# Designing a minibinder against a DinB-like protein

The binder covers a patch of loops and helices on a DinB-like domain-containing protein from an Actinomycetes bacterium. This surface mixes aromatic rings, charged side chains and exposed backbone. All structures and binding outcomes here are computed predictions, with no experiment behind them.

Target sequence: MIDKFEACEVCGFQWDGISPEEIAPRMIMSMNASSELIARHQQASLIRNHPDQWSALEYGCHMRDVLYNIRDKMVLITVEDNPASLMLYGTPRVEMGLYTHDRPQVLALEMRLAGELFARTFAALPKSAYERVFLYRYPRESLRNLKWVAAQALHECEHHEGDIRNLLET

Starting binder, 81 residues: MKLPAADREELKRRIAELGEVGPDGTDPEAEEAIRKILFRLGANDAIADRLLKRIKEYAPEDSADEVINFILFQLFGGQQQ

A model of the two together, with the target as the first chain:
């Protein structure tokens, strides 16, 4: 059976096709692209086109926070066996109004910095840690290694870059 | 983006219906209902076609909740993590 979570039909991301060396440069490129779109379209980034869809600003805040969350997971995987998995709670963050006071120009800078911080952290981890495994709880409980989790962060960046582009360039 | 509760319940029902007809069966009303929900969640025609093909493959073998997790993973990326 093909694993449901080894490819994304929406953005074309494939975990098997990702080498560790390409994660950092692709992540920086994708976060910078999303950052630029938000900075260029600040007023539009605040608007939800539909009440059940996020605004571009909300996607940007989410991506920033995903990168912080996964960055910490990568460190835990390096130093602990079977570390506790901390959920991000992405949808609850948006629904509680956590991002109400975020400003597009500041967020755009934070997104660039989050991408660069993630990239530096990943580059600093020992390569022997890439194959360390733990029970990852998203999208379902699965045994995953650190490399897969870093690729999932890249998938988040590239997948939601598409969402931001669709919202702001149309 | 979020999946409204009514849409989640309809997905559960329609996925179960697809599971009952099996991988070679068809249920055009269940497929259309699911397609409409996928459009509301941001899919275009091409994405909805690809997702529906996978949903039909998974529905006989997997729980409706597992298939919904697949849909949300595909459309929302990591919003649910």
């Amino acid at each position: 059976m093909i694993d449901k979570f080894e490819a994304c039909e929406v953005c074309g991301f494939q975990w098997d096709g990702i080498s560790p060396e390409e994660i950092a440069p692709r992540m920086i490129m994708s976060m910078n692209a999303s950052s630029e779109l938000i900075a260029r379209h600040q007023q539009a980034s605040l608007i939800r086109n539909h009440p059940d869809q996020w605004s571009a600003l909300e996607y940007g805040c989410h991506m920033r926070d995903v990168l912080y969350n996964i960055r910490d997971k990568m460190v835990l995987i390096t130093v602990e066996d079977n570390p506790a998995s901390l959920m991000l709670y992405g949808t609850p963050r948006v629904e509680m109004g956590l991002y109400t006071h975020d400003r597009p120009q500041v967020l755009a800078l934070e997104m660039r910095l989050a991408g660069e911080l993630f990239a530096r952290t990943f580059a600093a981890l020992p390569k022997s840690a890439y194959e360390r495994v733990f029970l990852y709880r998203y999208p379902r409980e699965s045994l995953r290694n650190l490399k897969w989790v870093a690729a999932q962060a890249l998938h988040e960046c590239e997948h939601h870059e598409g969402d931001i582009r669709n919202l702001l360039e149309t | 983006m979020k999946l409204p509760a009514a849409d989640r319940e309809e997905l559960k029902r329609r996925i179960a219906e697809l599971g009952e007809v099996g991988p070679d069966g068809t249920d055009p009303e269940a497929e259309e209902a699911i397609r409409k929900i996928l459009f509301r969640l941001g899919a275009n025609d091409a994405i909805a076609d690809r997702l529906l093909k996978r949903i039909k493959e998974y529905a006989p073998e997997d729980s409706a909740d597992e298939v919904i997790n697949f849909i949300l993973f595909q459309l929302f990326g990591g919003q649910q993590q």

Mutations always refer to the binder. Each design is compared with the reference, the best design so far, and its mutations are carried forward only if it becomes the new reference.

## Helix 4 and the C-terminal tail

Q: Binder Gly77 hydrogen-bonds to target Tyr138, and binder Gln81 to target Tyr136 and Glu156, among others. What do G77I and Q81V do?

A: The predicted effect is negative. Ile77 meets target His155, His159 and His160, while Val81 touches target Met87. These contacts may not repay the lost hydrogen bonds.

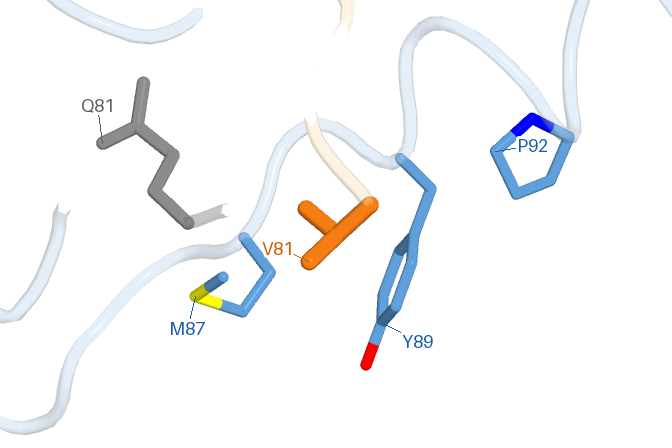
Q81V near target Met87, Tyr89 and Pro92, with the old binder laid onto the new pose, the old side chain gray, the new one orange and target residues blue. Each close-up shows one of several predicted models, with close polar atoms joined by dashes; some don't hold up in repeat predictions, and the text doesn't count them.

Q: Binder Phe70 rests against target Lys4 and Phe5, while binder Gln80 contacts target Thr91 and Tyr138. How do F70W and Q80W fare?

A: The predicted effect is strongly positive, and this design becomes the reference. Trp70 keeps both neighbours, reaches target Glu9 and hydrogen-bonds to the target's Lys4 backbone. Trp80 bonds through its backbone to target Thr91. At position 70, indole offers more surface and a donor that phenylalanine lacks, though either mutation could drive the gain.

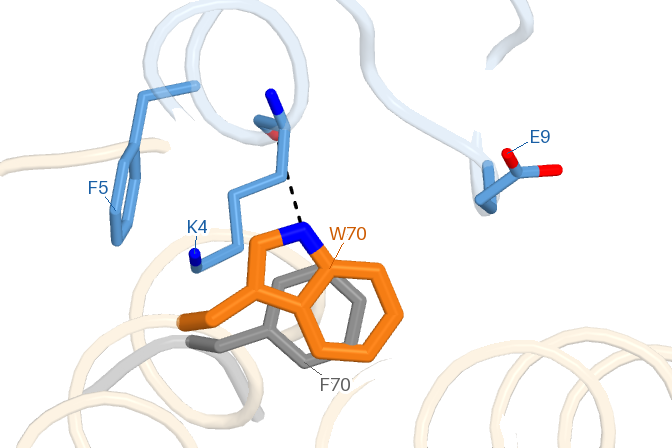
F70W beside target Lys4, Phe5 and Glu9.

Q: Binder Glu66 forms salt bridges with target Lys4 and Arg140, and binder Phe73 sits among target Phe5, Trp15 and Pro139. What follows from E66V and F73K?

A: Their predicted effect is negative. Val66 touches target Ile2 and Arg140, and the new lysine lies against target Tyr138. Losing the salt bridges, the ring in a nonpolar patch, or both probably accounts for it.

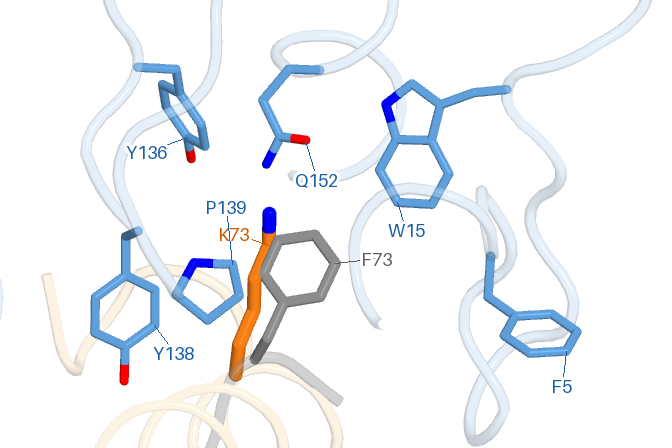
F73K among target Phe5, Trp15, Tyr138 and Pro139.

Q: The backbone of binder Phe76 hydrogen-bonds to target His160. What does F76Y do alone?

A: The added hydroxyl has a negative predicted effect. Tyr76 only grazes target His159 and His160, and the backbone bond is gone. Accommodating the hydroxyl may displace the end of the helix.

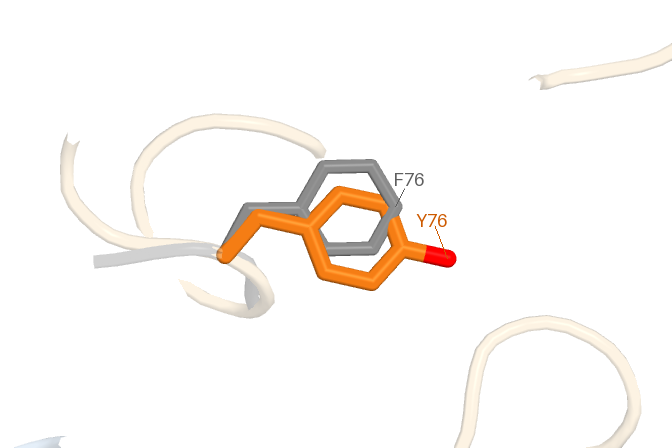
F76Y, with no target residue close enough to be drawn.

## The tail and its flanking contacts

Q: Binder Gln79 lies against target Leu88 and Glu156. What happens with Q79E?

A: The predicted effect is positive, so Glu79 joins the reference. It forms a salt bridge with target Lys73, hydrogen-bonds to the target's Leu88 backbone and touches target Tyr138. Gaining a charge partner without adding bulk is the likely benefit.

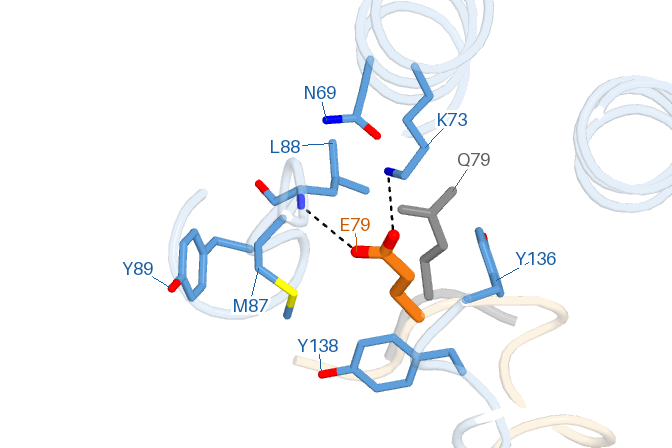
Q79E near target Lys73, Leu88 and Tyr138.

Q: Binder Trp70 contacts target Lys4, Phe5 and Glu9, while the backbone of binder Gly77 bonds to target Gln152 and His155. What about W70Q with G77S?

A: A strongly negative effect is predicted, and the binder shifts position. Gln70 touches target Phe5 and Pro139, and Ser77 hydrogen-bonds to target Gln152, His155 and Glu156. These bonds apparently cannot offset losing the large ring, the flexible glycine, or both.

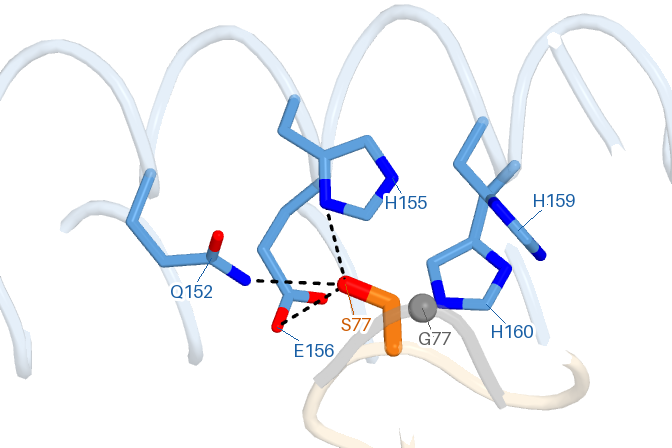
G77S beside target Gln152, His155, Glu156 and His159.

Q: Binder Arg50 hydrogen-bonds to the target's Glu9 backbone, and binder Gly77 to target Gln152 and His155. How do R50V and G77H compare?

A: Together they have a strongly negative predicted effect. Val50 touches target Glu9 without bonding, and His77 merely brushes target Thr91 and Tyr138. Neighbouring backbone bonds to target His159 and His160 vanish, suggesting that bulk at position 77 disturbs this turn.

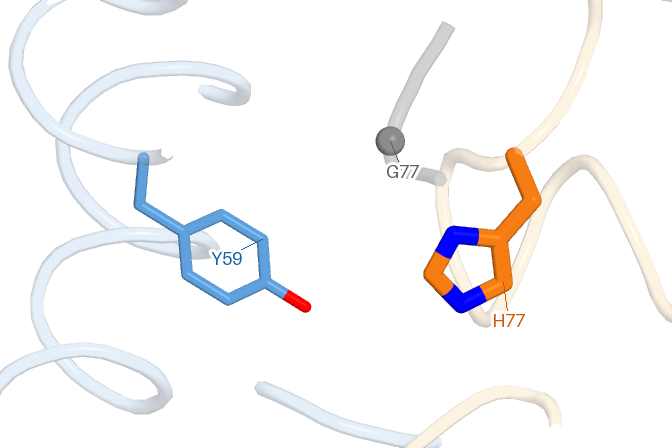
G77H with target Tyr59, the old binder laid onto the new pose.

Q: Binder Leu51 lightly touches target Glu9, and binder Glu79 bonds to target Lys73 and Leu88. What do L51Q and E79D bring?

A: The predicted effect is negative. Gln51 stays peripheral, while Asp79 retains only the contact with target Tyr138. Aspartate keeps the charge but is probably too short to reach target Lys73.

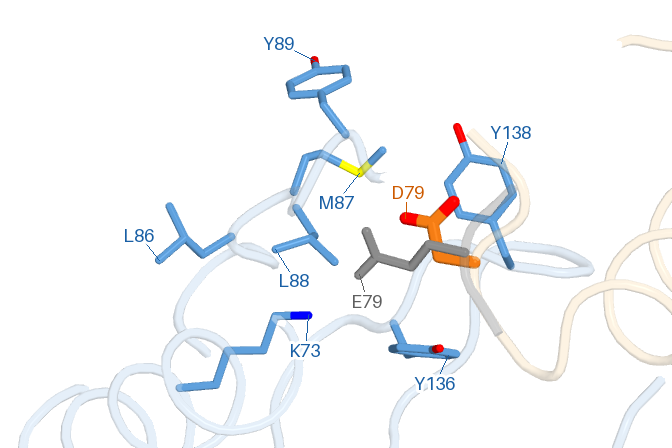
E79D near target Lys73, Leu88 and Tyr138.

Q: Binder Lys2 pairs with target Glu95, and binder Glu79 with target Lys73. What results from K2R and E79Q?

A: This pair's predicted effect is negative. Arg2 preserves its salt bridge. Gln79 hydrogen-bonds to target Leu88, Gly90, Tyr136 and Glu156 but loses target Lys73, which suggests that the charge pair is worth more.

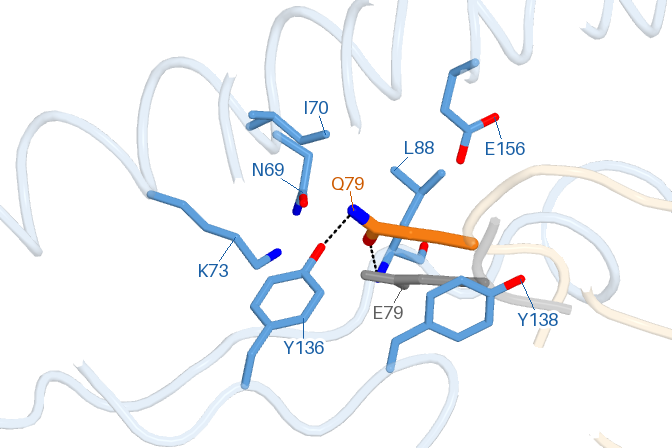
E79Q among target Lys73, Leu88, Tyr136 and Glu156.

## Around the target's N-terminal stretch

Q: Binder Gln74 hydrogen-bonds to the target backbone at Ala7 and Glu9. What does Q74Y do?

A: Its predicted effect is negative. Tyr74 bonds instead to the target's Lys4 backbone and to target His159, while binder Glu66 loses its salt bridge to target Lys4. The slimmer amide probably fits this stretch of backbone better.

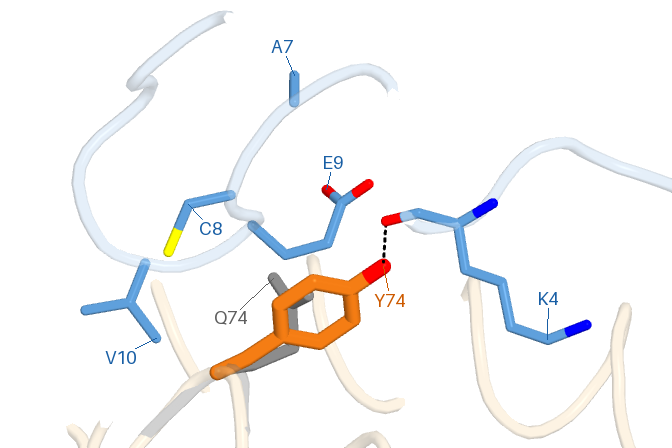
Q74Y beside target Lys4, Ala7, Cys8 and Glu9.

Q: Binder Glu66 pairs with target Lys4 and Arg140, and binder Trp80 now leans on target Tyr138 and Pro139. How do E66W and W80D fare?

A: A negative effect is predicted. Trp66 lies against target Pro139 and Arg140, and Asp80 hydrogen-bonds to target Thr91. The design gives up salt bridges at one site and ring contacts at the other, and either loss could matter.

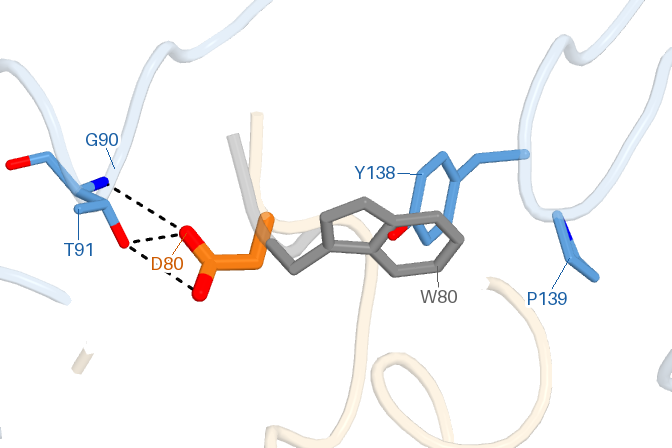
W80D near target Gly90, Thr91, Tyr138 and Pro139.

Q: Binder Gly42 just grazes target Gln53, and binder Tyr58 rests on target Lys4. What comes of G42H and Y58F?

A: The predicted effect is positive, and both mutations enter the reference. His42 contacts target His50 and Gln53, while Phe58 settles against target Met1 and Ile2. Histidine may fill unused space, and a ring without its hydroxyl may suit nonpolar neighbours, but their contributions cannot be separated.

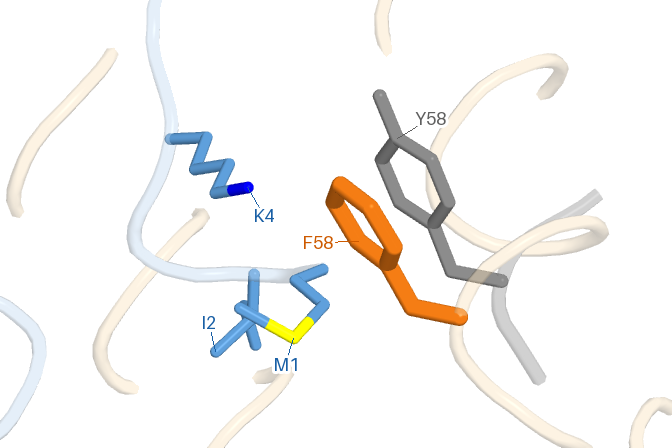
Y58F beside target Met1, Ile2 and Lys4.

Q: Binder Lys2 forms a salt bridge with target Glu95, and binder Glu66 with target Arg140. What happens with K2A and E66K?

A: The predicted effect is about neutral, and the reference stays. Ala2 hardly reaches target Glu95. Lys66 sits near the like charge of target Arg140 but pairs with target Asp3. That new partner may compensate, or the original bridges may contribute little.

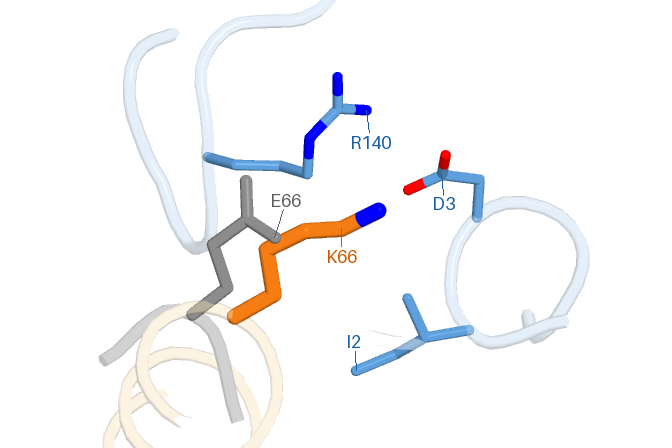
E66K near target Ile2, Asp3 and Arg140.

Q: Binder Asn69 touches target Pro139, and binder Phe73 nestles among target Phe5, Tyr136, Tyr138 and Pro139. What do N69M and F73Y do?

A: They have a negative predicted effect. Met69 adds contact with target Phe5, and Tyr73 reaches target Trp15 and hydrogen-bonds to target Gln152. These local gains do not explain the result, although binder Phe58 and Asp62 both lose touch with target Ile2.

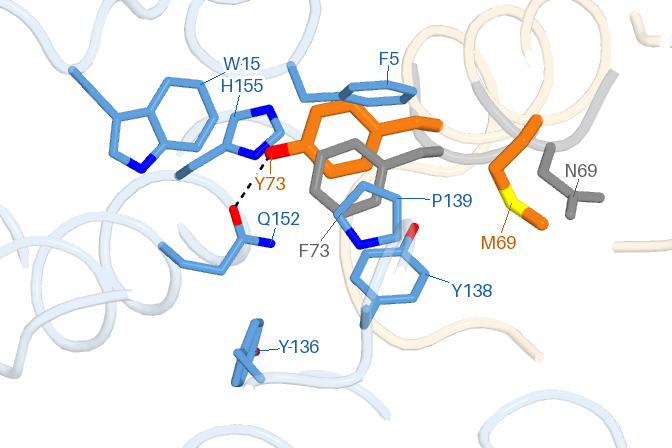
F73Y and N69M among target Phe5, Trp15, Pro139 and Gln152.

## The binder's N-terminus and the ends of helix 4

Q: Binder Met1 skims target Trp54 and Thr91, and the backbone of binder Leu75 bonds to target His159. What about M1P with L75R?

A: The predicted effect is strongly negative. Pro1 touches target Trp54, and Arg75 adds a salt bridge to target Asp163. However, binder Phe76 loses contact with target Trp54 and His62, so disturbed packing may outweigh the new charge pair.

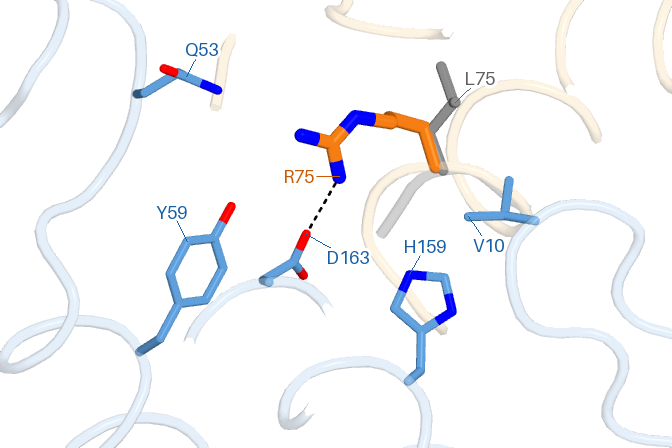
L75R near target Val10, Tyr59, His159 and Asp163.

Q: Binder Met1 makes only faint contact with target Trp54 and Thr91. What does M1W change?

A: The larger side chain has a negative predicted effect. Trp1 rests on target Trp54 and hydrogen-bonds to target Tyr59 and Thr91. Elsewhere, binder Phe58 and Asp62 leave target Ile2, so the local gain may cost a better fit across the interface.

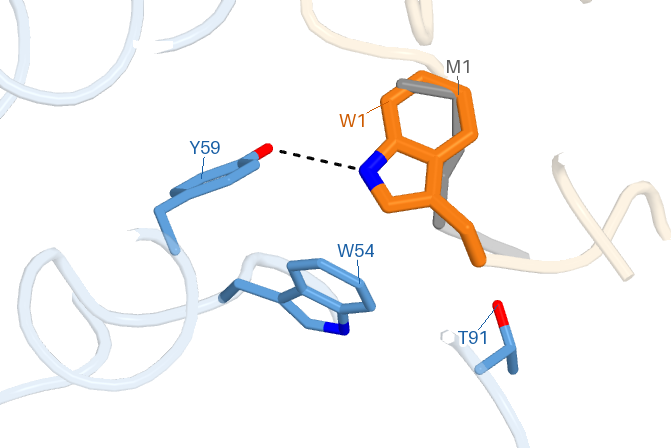
M1W beside target Trp54, Tyr59 and Thr91.

Q: Binder Asp62 touches target Ile2 and pairs with target Arg140, while binder Leu75 bonds through its backbone to target His159. How do D62E and L75A fare?

A: A strongly negative effect is predicted. Glu62 bridges target Lys4 and Arg140, and Ala75 keeps the backbone bond, but binder Trp70 and Phe73 lose some contacts. Leucine may help seat helix 4, or the longer acid may pull it out of place.

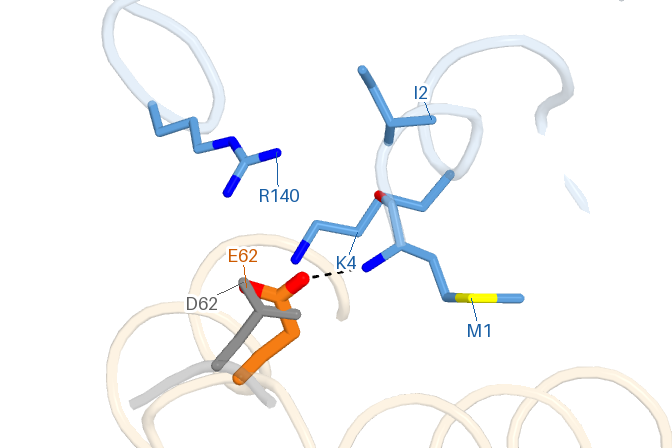
D62E near target Met1, Ile2, Lys4 and Arg140.

Q: Binder Glu66 pairs with target Arg140, and binder Gln74 bonds to the target's Glu9 backbone. What follows from E66Y and Q74Y?

A: Their predicted effect is strongly negative. Tyr66 lies against target Pro139 and Arg140, and Tyr74 against target Phe5, Cys8 and Glu9. The rings probably cannot make up for the lost polar bonds and the weakened contact with target Ile2.

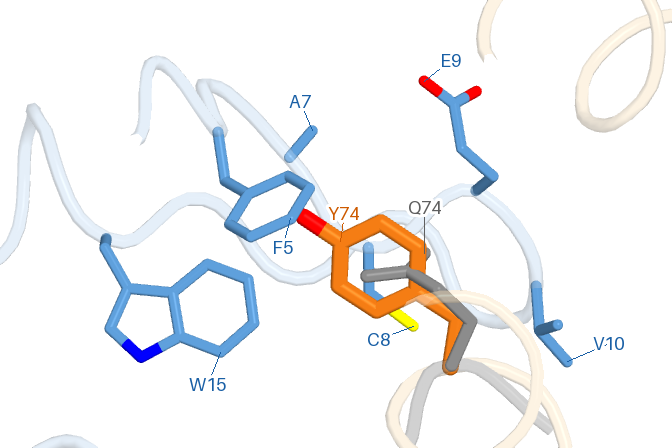
Q74Y among target Phe5, Cys8, Glu9 and Trp15.

## The whole interface

The best design overall carries G42H, Y58F, F70W, Q79E and Q80W. Their combined predicted effect is strongly positive relative to the start, and the interface is modelled with confidence.

Final binder: MKLPAADREELKRRIAELGEVGPDGTDPEAEEAIRKILFRLHANDAIADRLLKRIKEFAPEDSADEVINWILFQLFGGEWQ

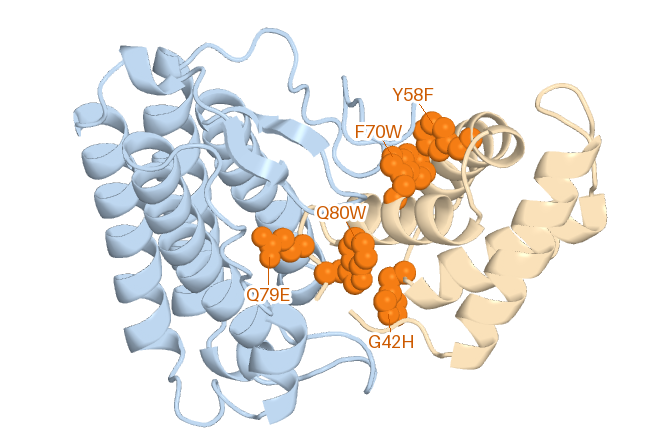
The final complex, with the target pale blue, the binder pale orange and side chains that differ from the start as orange spheres.

The predictions favor aromatic binder residues over the target's nonpolar patches: Trp70 against target Ile2 and Pro139, Phe73 among target Phe5, Tyr136 and Tyr138, Phe76 against target Trp54, and Trp80 against target Tyr138 and Pro139. Binder His42 and Phe58 extend the interface, though, like the two tryptophans, they are favored only as a pair.

Among the binder's polar positions, the predictions favor glutamate at 79, with the length and charge to meet target Lys73, and glutamine at 74 to bond with the target backbone. They also favor keeping binder Leu75 and Gly77 near the target's histidines, although neither is mutated alone.

The changes to avoid, on these predictions, are tyrosine at binder positions 74 and 76, a shorter or neutral residue at 79, and tryptophan at position 1. A new hydrogen bond or salt bridge is often not enough when the rings elsewhere lose their partners.